# Fitting a nanobody to a YopX family protein

A tryptophan on a β-strand, with leucines and arginines nearby, marks this site on a YopX family protein from Brevibacillus. The binder is a 116-residue nanobody. Every structure here, and every verdict on binding, comes from computation rather than measurement.

Target sequence: MLEIKFQLWDEIRKQMWTWEQLIALESNTGRKQFLYQAIVGPPKKRILRIYTGLKDRNGMEIYEGDIVPLVGLPITPEEIKAVVVYDTTKGRFLLSPVNCYLQNAGSGSWTGFDLQQAKFGKGVIGNIYENPDLLQVGGK

Starting nanobody: QVQLQESGGGLVQPGGSLRLSCAASGDIDSIDDVGWYRQSPGKQRELVATILGDVAIDHVYSVKGRFTISRENAKNAWYLQMNSLKPEDTGVYYCHAVTDDDEESWGQGTQVTVSS

Modelled complex:
């Protein structure tokens, strides 16, 4: 069964909010509608990250914007890093190599590999919000 | 407009405790959440804990549940209880508020020094 949940990157506080934290906030009756504001407010202030429904080999849930290594690619024997993106033209998640991600960020159409490739490496190593330094490694 | 004033900092021995206070004035009904940040010498300011409404959330993994944020509604005040203090907790602690319009307000900071 597809499990529907999110994480939220809070640009104002520079903080990643887990699903459990978001649910705790929504359970408080005197609390402002934090998830609602993430949906209807300015998109760059609060960024919802969708759970892909896939866990990596370590049991870590894979979210949109996660960075994962790819291994066993025919082009290179070396491990490369990829970003989990949602491709609106294909209606699914992809793993976009960091250099492709950086060249094409914001277009809605992505170059990348099938999400299932995330299961074959060492798993999620960070995300584009908390670990932007992981995006600096790669070709220019 | 929201104004914030911190108090309760000082010098404390390792293993000791401090309670920081943040008093708000002005348009306090607009405050959505309050957080405590700290800035150690030579480091960037980091979020330590946040309280939204009456839901408290720890944000800095290095404090590992040693710090507790709370609110006293009758006094329009927020607290950071800091227990089991370590020298690496030394720094300036800032109260930070975000309004329902996403406007930010910062206090001027209070010094916490953990030294034997």
């Amino acid at each position: 069964m597809l499990e529907i949940k999110f994480q939220l990157w809070d640009e104002i506080r520079k903080q990643m909010w887990t699903w459990e934290q978001l649910i705790a906030l929504e359970s408080n009756t005197g609390r402002k509608q934090f998830l609602y504001q993430a949906i209807v407010g300015p998109p760059k202030k609060r960024i919802l990250r969708i759970y892909t429904g896939l866990k990596d080999r370590n049991g870590m849930e894979i979210y949109e914007g996660d960075i994962v290594p790819l291994v066993g690619l025919p082009i290179t024997p070396e491990e490369i890093k990829a970003v989990v993106v949602y491709d609106t033209t294909k209606g699914r998640f992809l793993l976009s190599p960091v250099n492709c991600y950086l060249q094409n960020a914001g277009s809605g159409s992505w170059t990348g590999f099938d999400l299932q490739q995330a299961k074959f490496g060492k798993g999620v190593i960070g995300n584009i919000y908390e670990n932007p330094d992981l995006l600096q490694v790669g070709g220019k | 407009q929201v104004q914030l004033q911190e108090s309760g900092g000082g010098l404390v021995q390792p293993g000791g405790s401090l309670r920081l206070s943040c008093a708000a004035s002005g348009d306090i009904d607009s405050i959505d959440d309050v957080g405590w940040y700290r800035q150690s010498p030579g480091k960037q300011r980091e979020l330590v804990a946040t309280i939204l409404g009456d839901v408290a959330i720890d944000h800095v993994y290095s404090v590992k549940g040693r710090f507790t944020i709370s609110r006293e509604n009758a006094k329009n005040a927020w607290y950071l209880q800091m227990n089991s203090l370590k020298p690496e907790d030394t720094g300036v602690y800032y109260c930070h508020a975000v309004t329902d319009d996403d406007e930010e307000s910062w206090g001027q900071g209070t010094q916490v020094t953990v030294s034997s």

Residues are numbered sequentially along each chain, not by an antibody scheme. Each mutant makes its swaps in the best nanobody so far, the incumbent.

## 1. I57V

What happens when I57V trims one carbon from a CDR2 side chain?

Result: Predicted binding is reduced. Isoleucine rests against target W17 and L25, but the mutant cannot be placed reliably, so the cause is unclear.

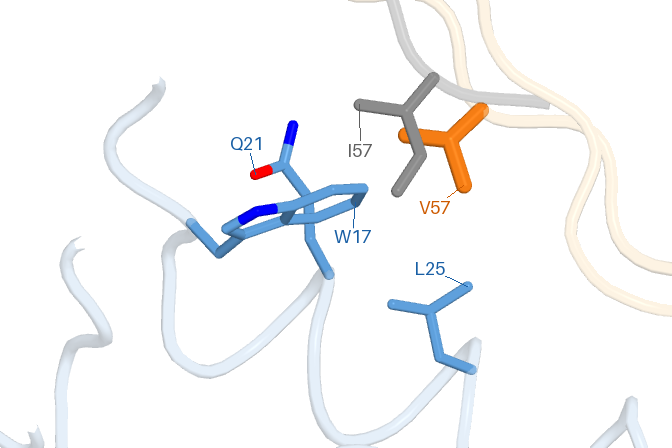
I57V is shown with target W17, Q21 and L25, the old side chain gray, the new orange and the target's residues blue. In every panel, a dashed line is a polar contact in that particular model; the text follows the consensus of the predictions, so the two can differ.

## 2. V98Y and D100G

How does CDR3 respond to V98Y together with D100G?

Result: The pair is predicted to weaken binding. Binder V98 touches target I12 and R13, while D100 has no steady partner. The mutant's pose is uncertain, and possible crowding by tyrosine cannot be separated from loosening by glycine.

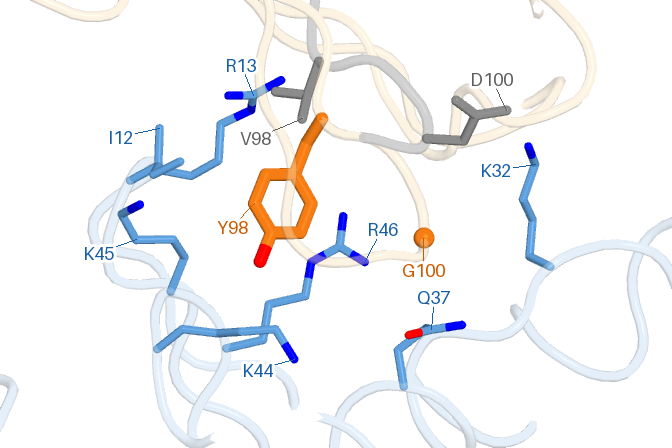
V98Y and D100G appear with target residues including I12, R13 and R46.

## 3. L52E

What does L52E, which puts a charge into CDR2, do?

Result: It is expected to reduce affinity. Leucine lies against target W17, L25, R31 and F34. No dependable pose emerges, but this mostly nonpolar patch probably suits a carboxylate poorly, despite the arginine.

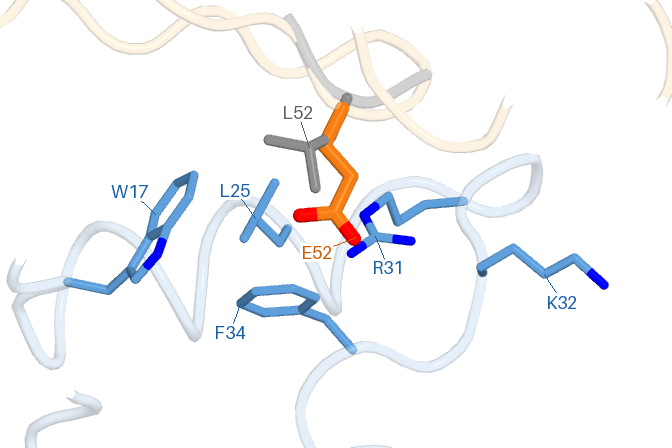
L52E is laid onto the earlier pose beside target W17, L25, R31 and F34.

## 4. I57G

What if I57G removes that side chain altogether?

Result: The predicted gain is large, and this mutant becomes the incumbent. Isoleucine's packing on target W17 and L25 gives way to glancing contact with Q15, W17 and Q21. Elsewhere, binder Y37 and L47 now meet target R13, and binder D32 forms a salt bridge with target K44, while some packing on target Q15 and N28 disappears. Glycine may let the nanobody settle in a way that neither branched residue, isoleucine or valine, allows.

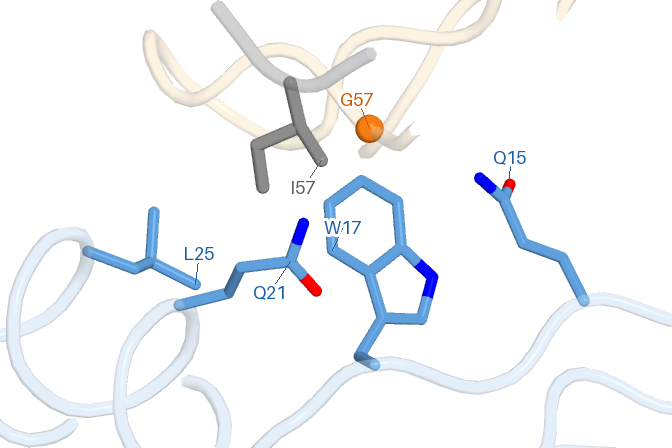
I57G is shown near target Q15, W17, Q21 and L25.

## 5. D33K

What follows when D33K reverses a charge in CDR1?

Result: The swap is predicted to destabilize the complex severely. Although close to the acidic target D10, the aspartate forms salt bridges with target R13 and R46. Lysine would presumably repel both arginines, and the mutant finds no convincing pose.

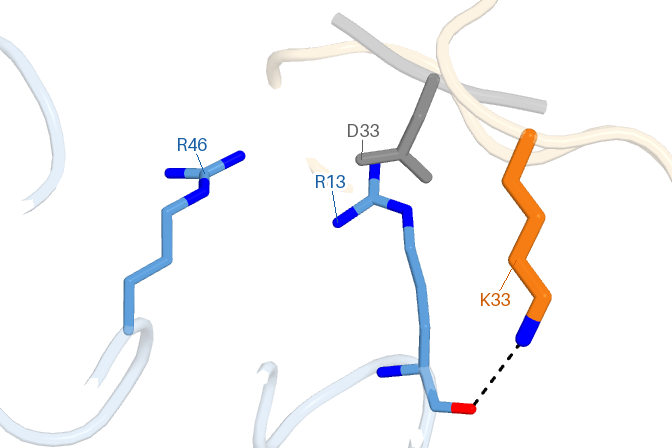
D33K appears beside target R13 and R46.

## 6. D102W

How does a bulky ring fare in CDR3, with D102W?

Result: Predicted binding is essentially unchanged, so the incumbent stays. Aspartate contacts target K44 and K45, and tryptophan also reaches I12 and R46. However, binder D32 and D100 lose their bonds to target K44, which may offset the wider packing.

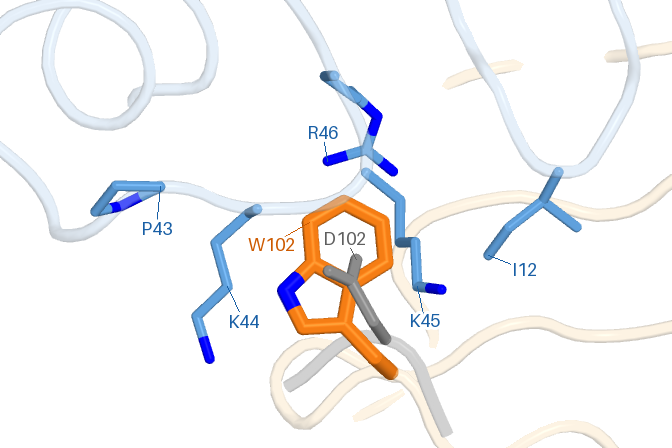
D102W is drawn with target I12, K44, K45 and R46.

## 7. E104I

Binder E104 lies against target I12, so what comes of the nonpolar swap E104I?

Result: A large loss is predicted. Two isoleucines might seem natural partners, yet the mutant has no trustworthy placement. Glutamate's contact with target I12 does not explain why.

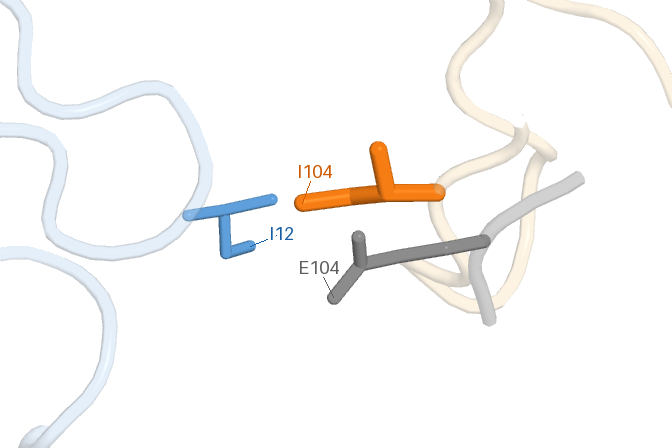
E104I is shown next to target I12.

## 8. G53P and D58E

What do G53P and D58E do together in CDR2?

Result: They are expected to reduce affinity sharply. Binder G53 grazes target L25 and F34, and binder D58 grazes target Q15 and Q21. Proline could distort the loop, but the pose is unresolved and neither swap is tested alone.

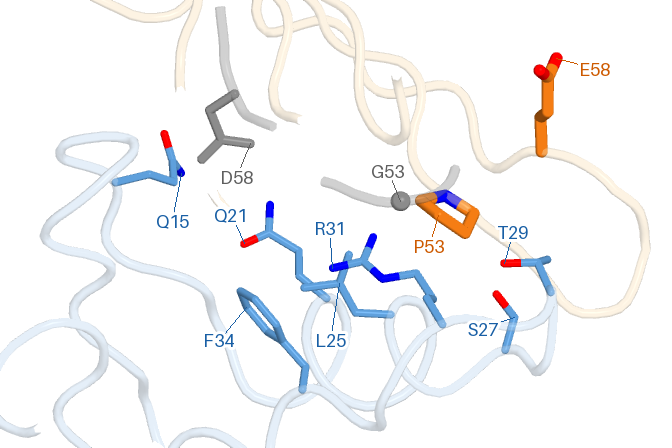
G53P and D58E appear with target residues including Q15, Q21, L25 and F34.

## 9. A56V

Does a little more bulk in CDR2, from A56V, matter?

Result: Predicted affinity holds about level, and the swap is not kept. Valine, like alanine, only brushes target W17 and Q21, so its extra carbons seem to find little to do.

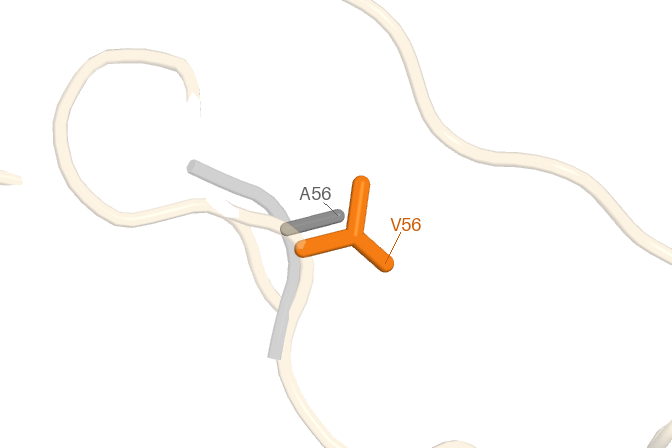
A56V is shown with no target residue near enough to draw.

## 10. D32F and D58N

What happens when D32F and D58N remove two negative charges?

Result: The pair is predicted to strengthen binding, and both swaps enter the incumbent. Binder residue 32 gives up salt bridges to target K44 and R46, keeps its packing on F34 and R46, and adds L8, Q37 and A38. Binder residue 58 still only skims target Q15 and Q21, while binder T99 gains a backbone hydrogen bond to target R46. An aromatic ring plausibly suits its partly nonpolar surroundings, though this mutant alone cannot assign the credit.

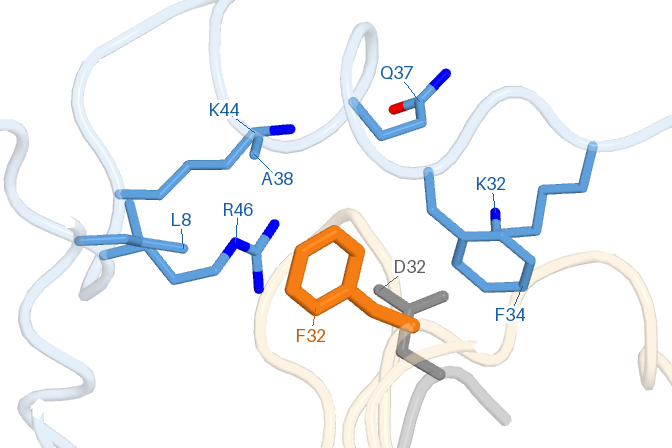
D32F is drawn among target L8, F34, Q37, A38 and R46.

## 11. L52A

What if L52A keeps this position nonpolar but makes it smaller?

Result: Binding is predicted to weaken. Alanine still touches target W17 and L25, but binder F32 loses target L8, Q37 and A38. Taken with L52E, this suggests that both leucine's size and its nonpolar character count.

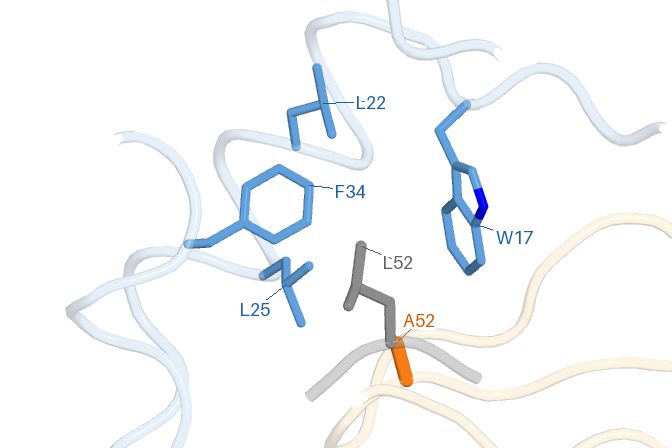
L52A appears with target W17, L22, L25 and F34.

## 12. G35V

Binder G35 lies just within reach of target R13, so what does G35V bring?

Result: Predicted binding is greatly reduced. Valine does press against the arginine, but the pose shifts, and binder L47 loses target R13 while binder V55 loses target A24. Glycine probably leaves room that the arginine needs.

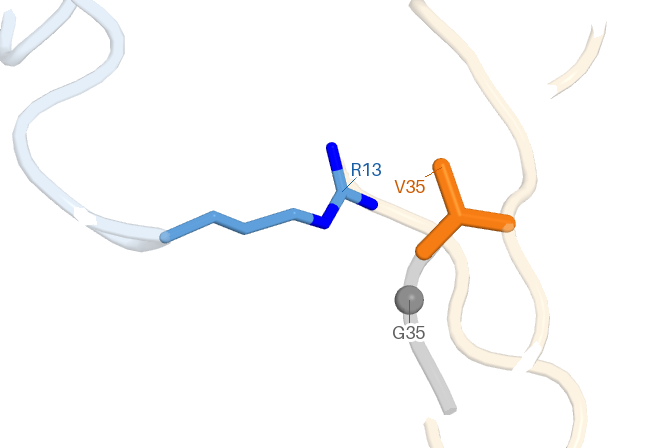
G35V is shown beside target R13.

## 13. D102A

How does a small, neutral side chain fare in CDR3, with D102A?

Result: It is expected to enhance affinity, and it joins the incumbent. Alanine keeps contact with target K45 while giving up packing on I12 and a salt bridge to R46. These losses do not explain the gain, but together with D102W they suggest the charge is dispensable.

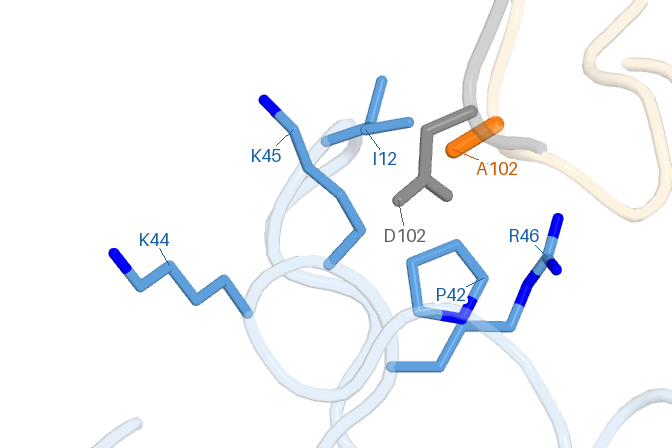
D102A is drawn near target I12, K45 and R46.

## 14. G35D and G53F

What follows when two glycines acquire side chains through G35D and G53F?

Result: The predicted loss is large. The glycines make only faint contact, binder G35 with target R13 and binder G53 with target L25 and F34. The mutant has no clear pose, and either swap could be at fault, perhaps through crowding or backbone strain.

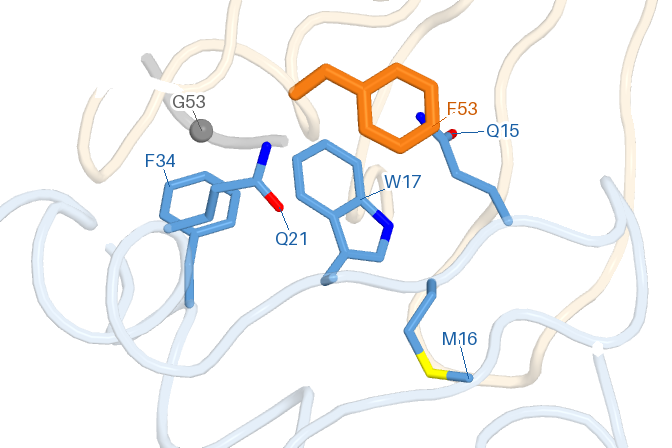
G53F is laid onto the earlier pose with target Q15, M16, W17, Q21 and F34.

## 15. H59N

What does H59N change at the end of CDR2?

Result: Predicted binding stays about the same, and histidine is retained. Neither side chain has a lasting contact with the target in this background.

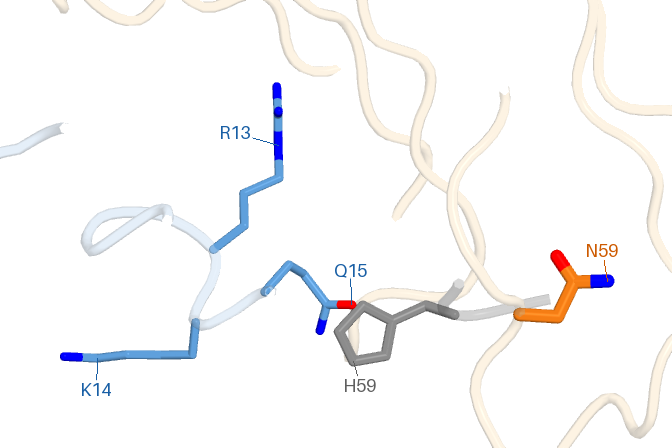
H59N appears near target R13, K14 and Q15.

## 16. D33Y

What if D33Y trades the acid for a neutral ring?

Result: The swap is predicted to weaken binding greatly. The mutant's placement is uncertain, but tyrosine cannot form aspartate's salt bridge with target R13. Lysine cannot either, so the negative charge is probably important.

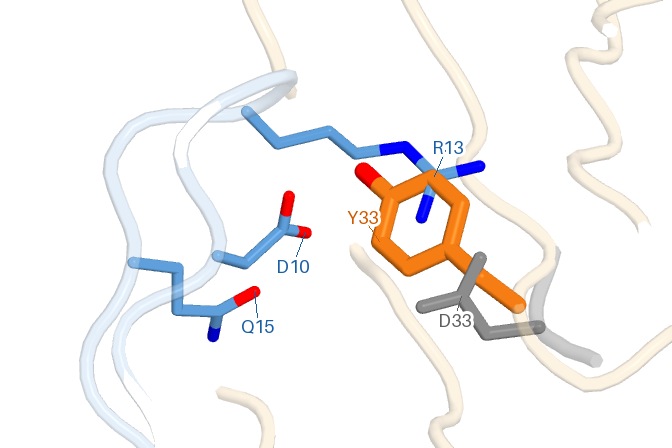
D33Y is laid onto the earlier pose beside target D10, R13 and Q15.

## 17. N58D

What happens when N58D restores the starting residue?

Result: No real change in affinity is predicted, and asparagine stays. It hydrogen-bonds to target Q21 and the backbone of M16, whereas aspartate merely skims Q15 and Q21. Those bonds apparently add little, which points to D32F as the likelier source of the earlier paired gain.

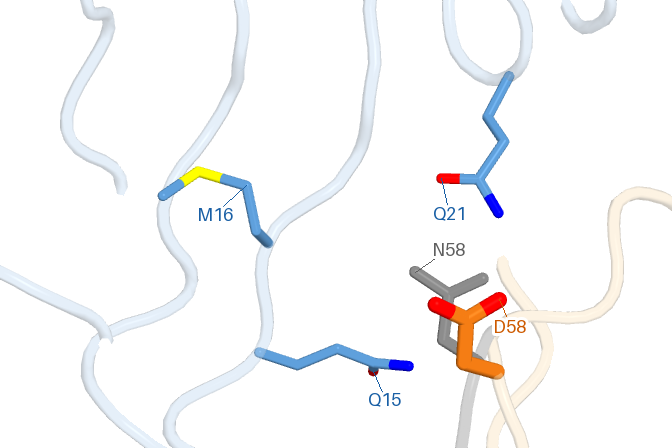
N58D is shown with target Q15, M16 and Q21.

## 18. D100L

How does CDR3 respond when D100L replaces an acid with a hydrocarbon?

Result: The swap is predicted to destabilize the complex. Leucine finds target F34 and A38 and keeps the backbone hydrogen bond to R46, but aspartate's salt bridge to K32 is gone. Binder D29, S30 and I31 also lose their backbone hydrogen bonds to target K32, suggesting that the aspartate holds this lysine in place for CDR1.

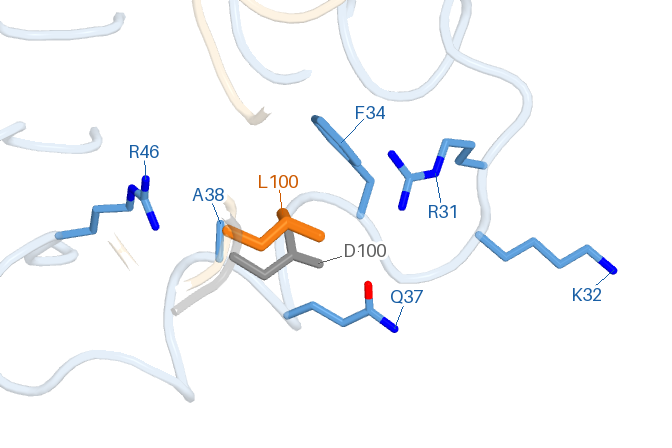
D100L is drawn with target K32, F34, Q37, A38 and R46.

## What this target wants

The best design carries D32F, I57G, D58N and D102A. Its interface is modelled with confidence, and its predicted binding is greatly improved over the start.

Final nanobody: QVQLQESGGGLVQPGGSLRLSCAASGDIDSIFDVGWYRQSPGKQRELVATILGDVAGNHVYSVKGRFTISRENAKNAWYLQMNSLKPEDTGVYYCHAVTDDAEESWGQGTQVTVSS

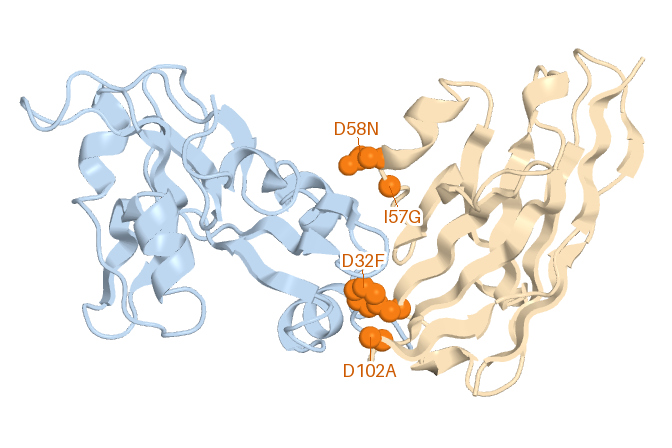
The whole final complex shows the target in pale blue and the binder in pale orange, with side chains that differ from the start as orange spheres.

The predictions favor acids at binder positions 33 and 100, paired with target R13 and K32 respectively. They also favor substantial nonpolar side chains at two places: binder L52 against target W17 and L25, and probably binder F32 against target Q37, A38 and R46.

Small residues matter too. On the binder, the models prefer glycine at 57, alanine at 102, and glycine at 35, beside the target arginine that framework Y37 and L47 contact. Binder positions 56, 58 and 59 tolerate the single swaps tried.

The predictions argue against removing either paired acid, shrinking or charging binder L52, filling the space at G35, or turning E104 into isoleucine. Replacing binder G53 also looks risky, although it is tested only alongside other swaps.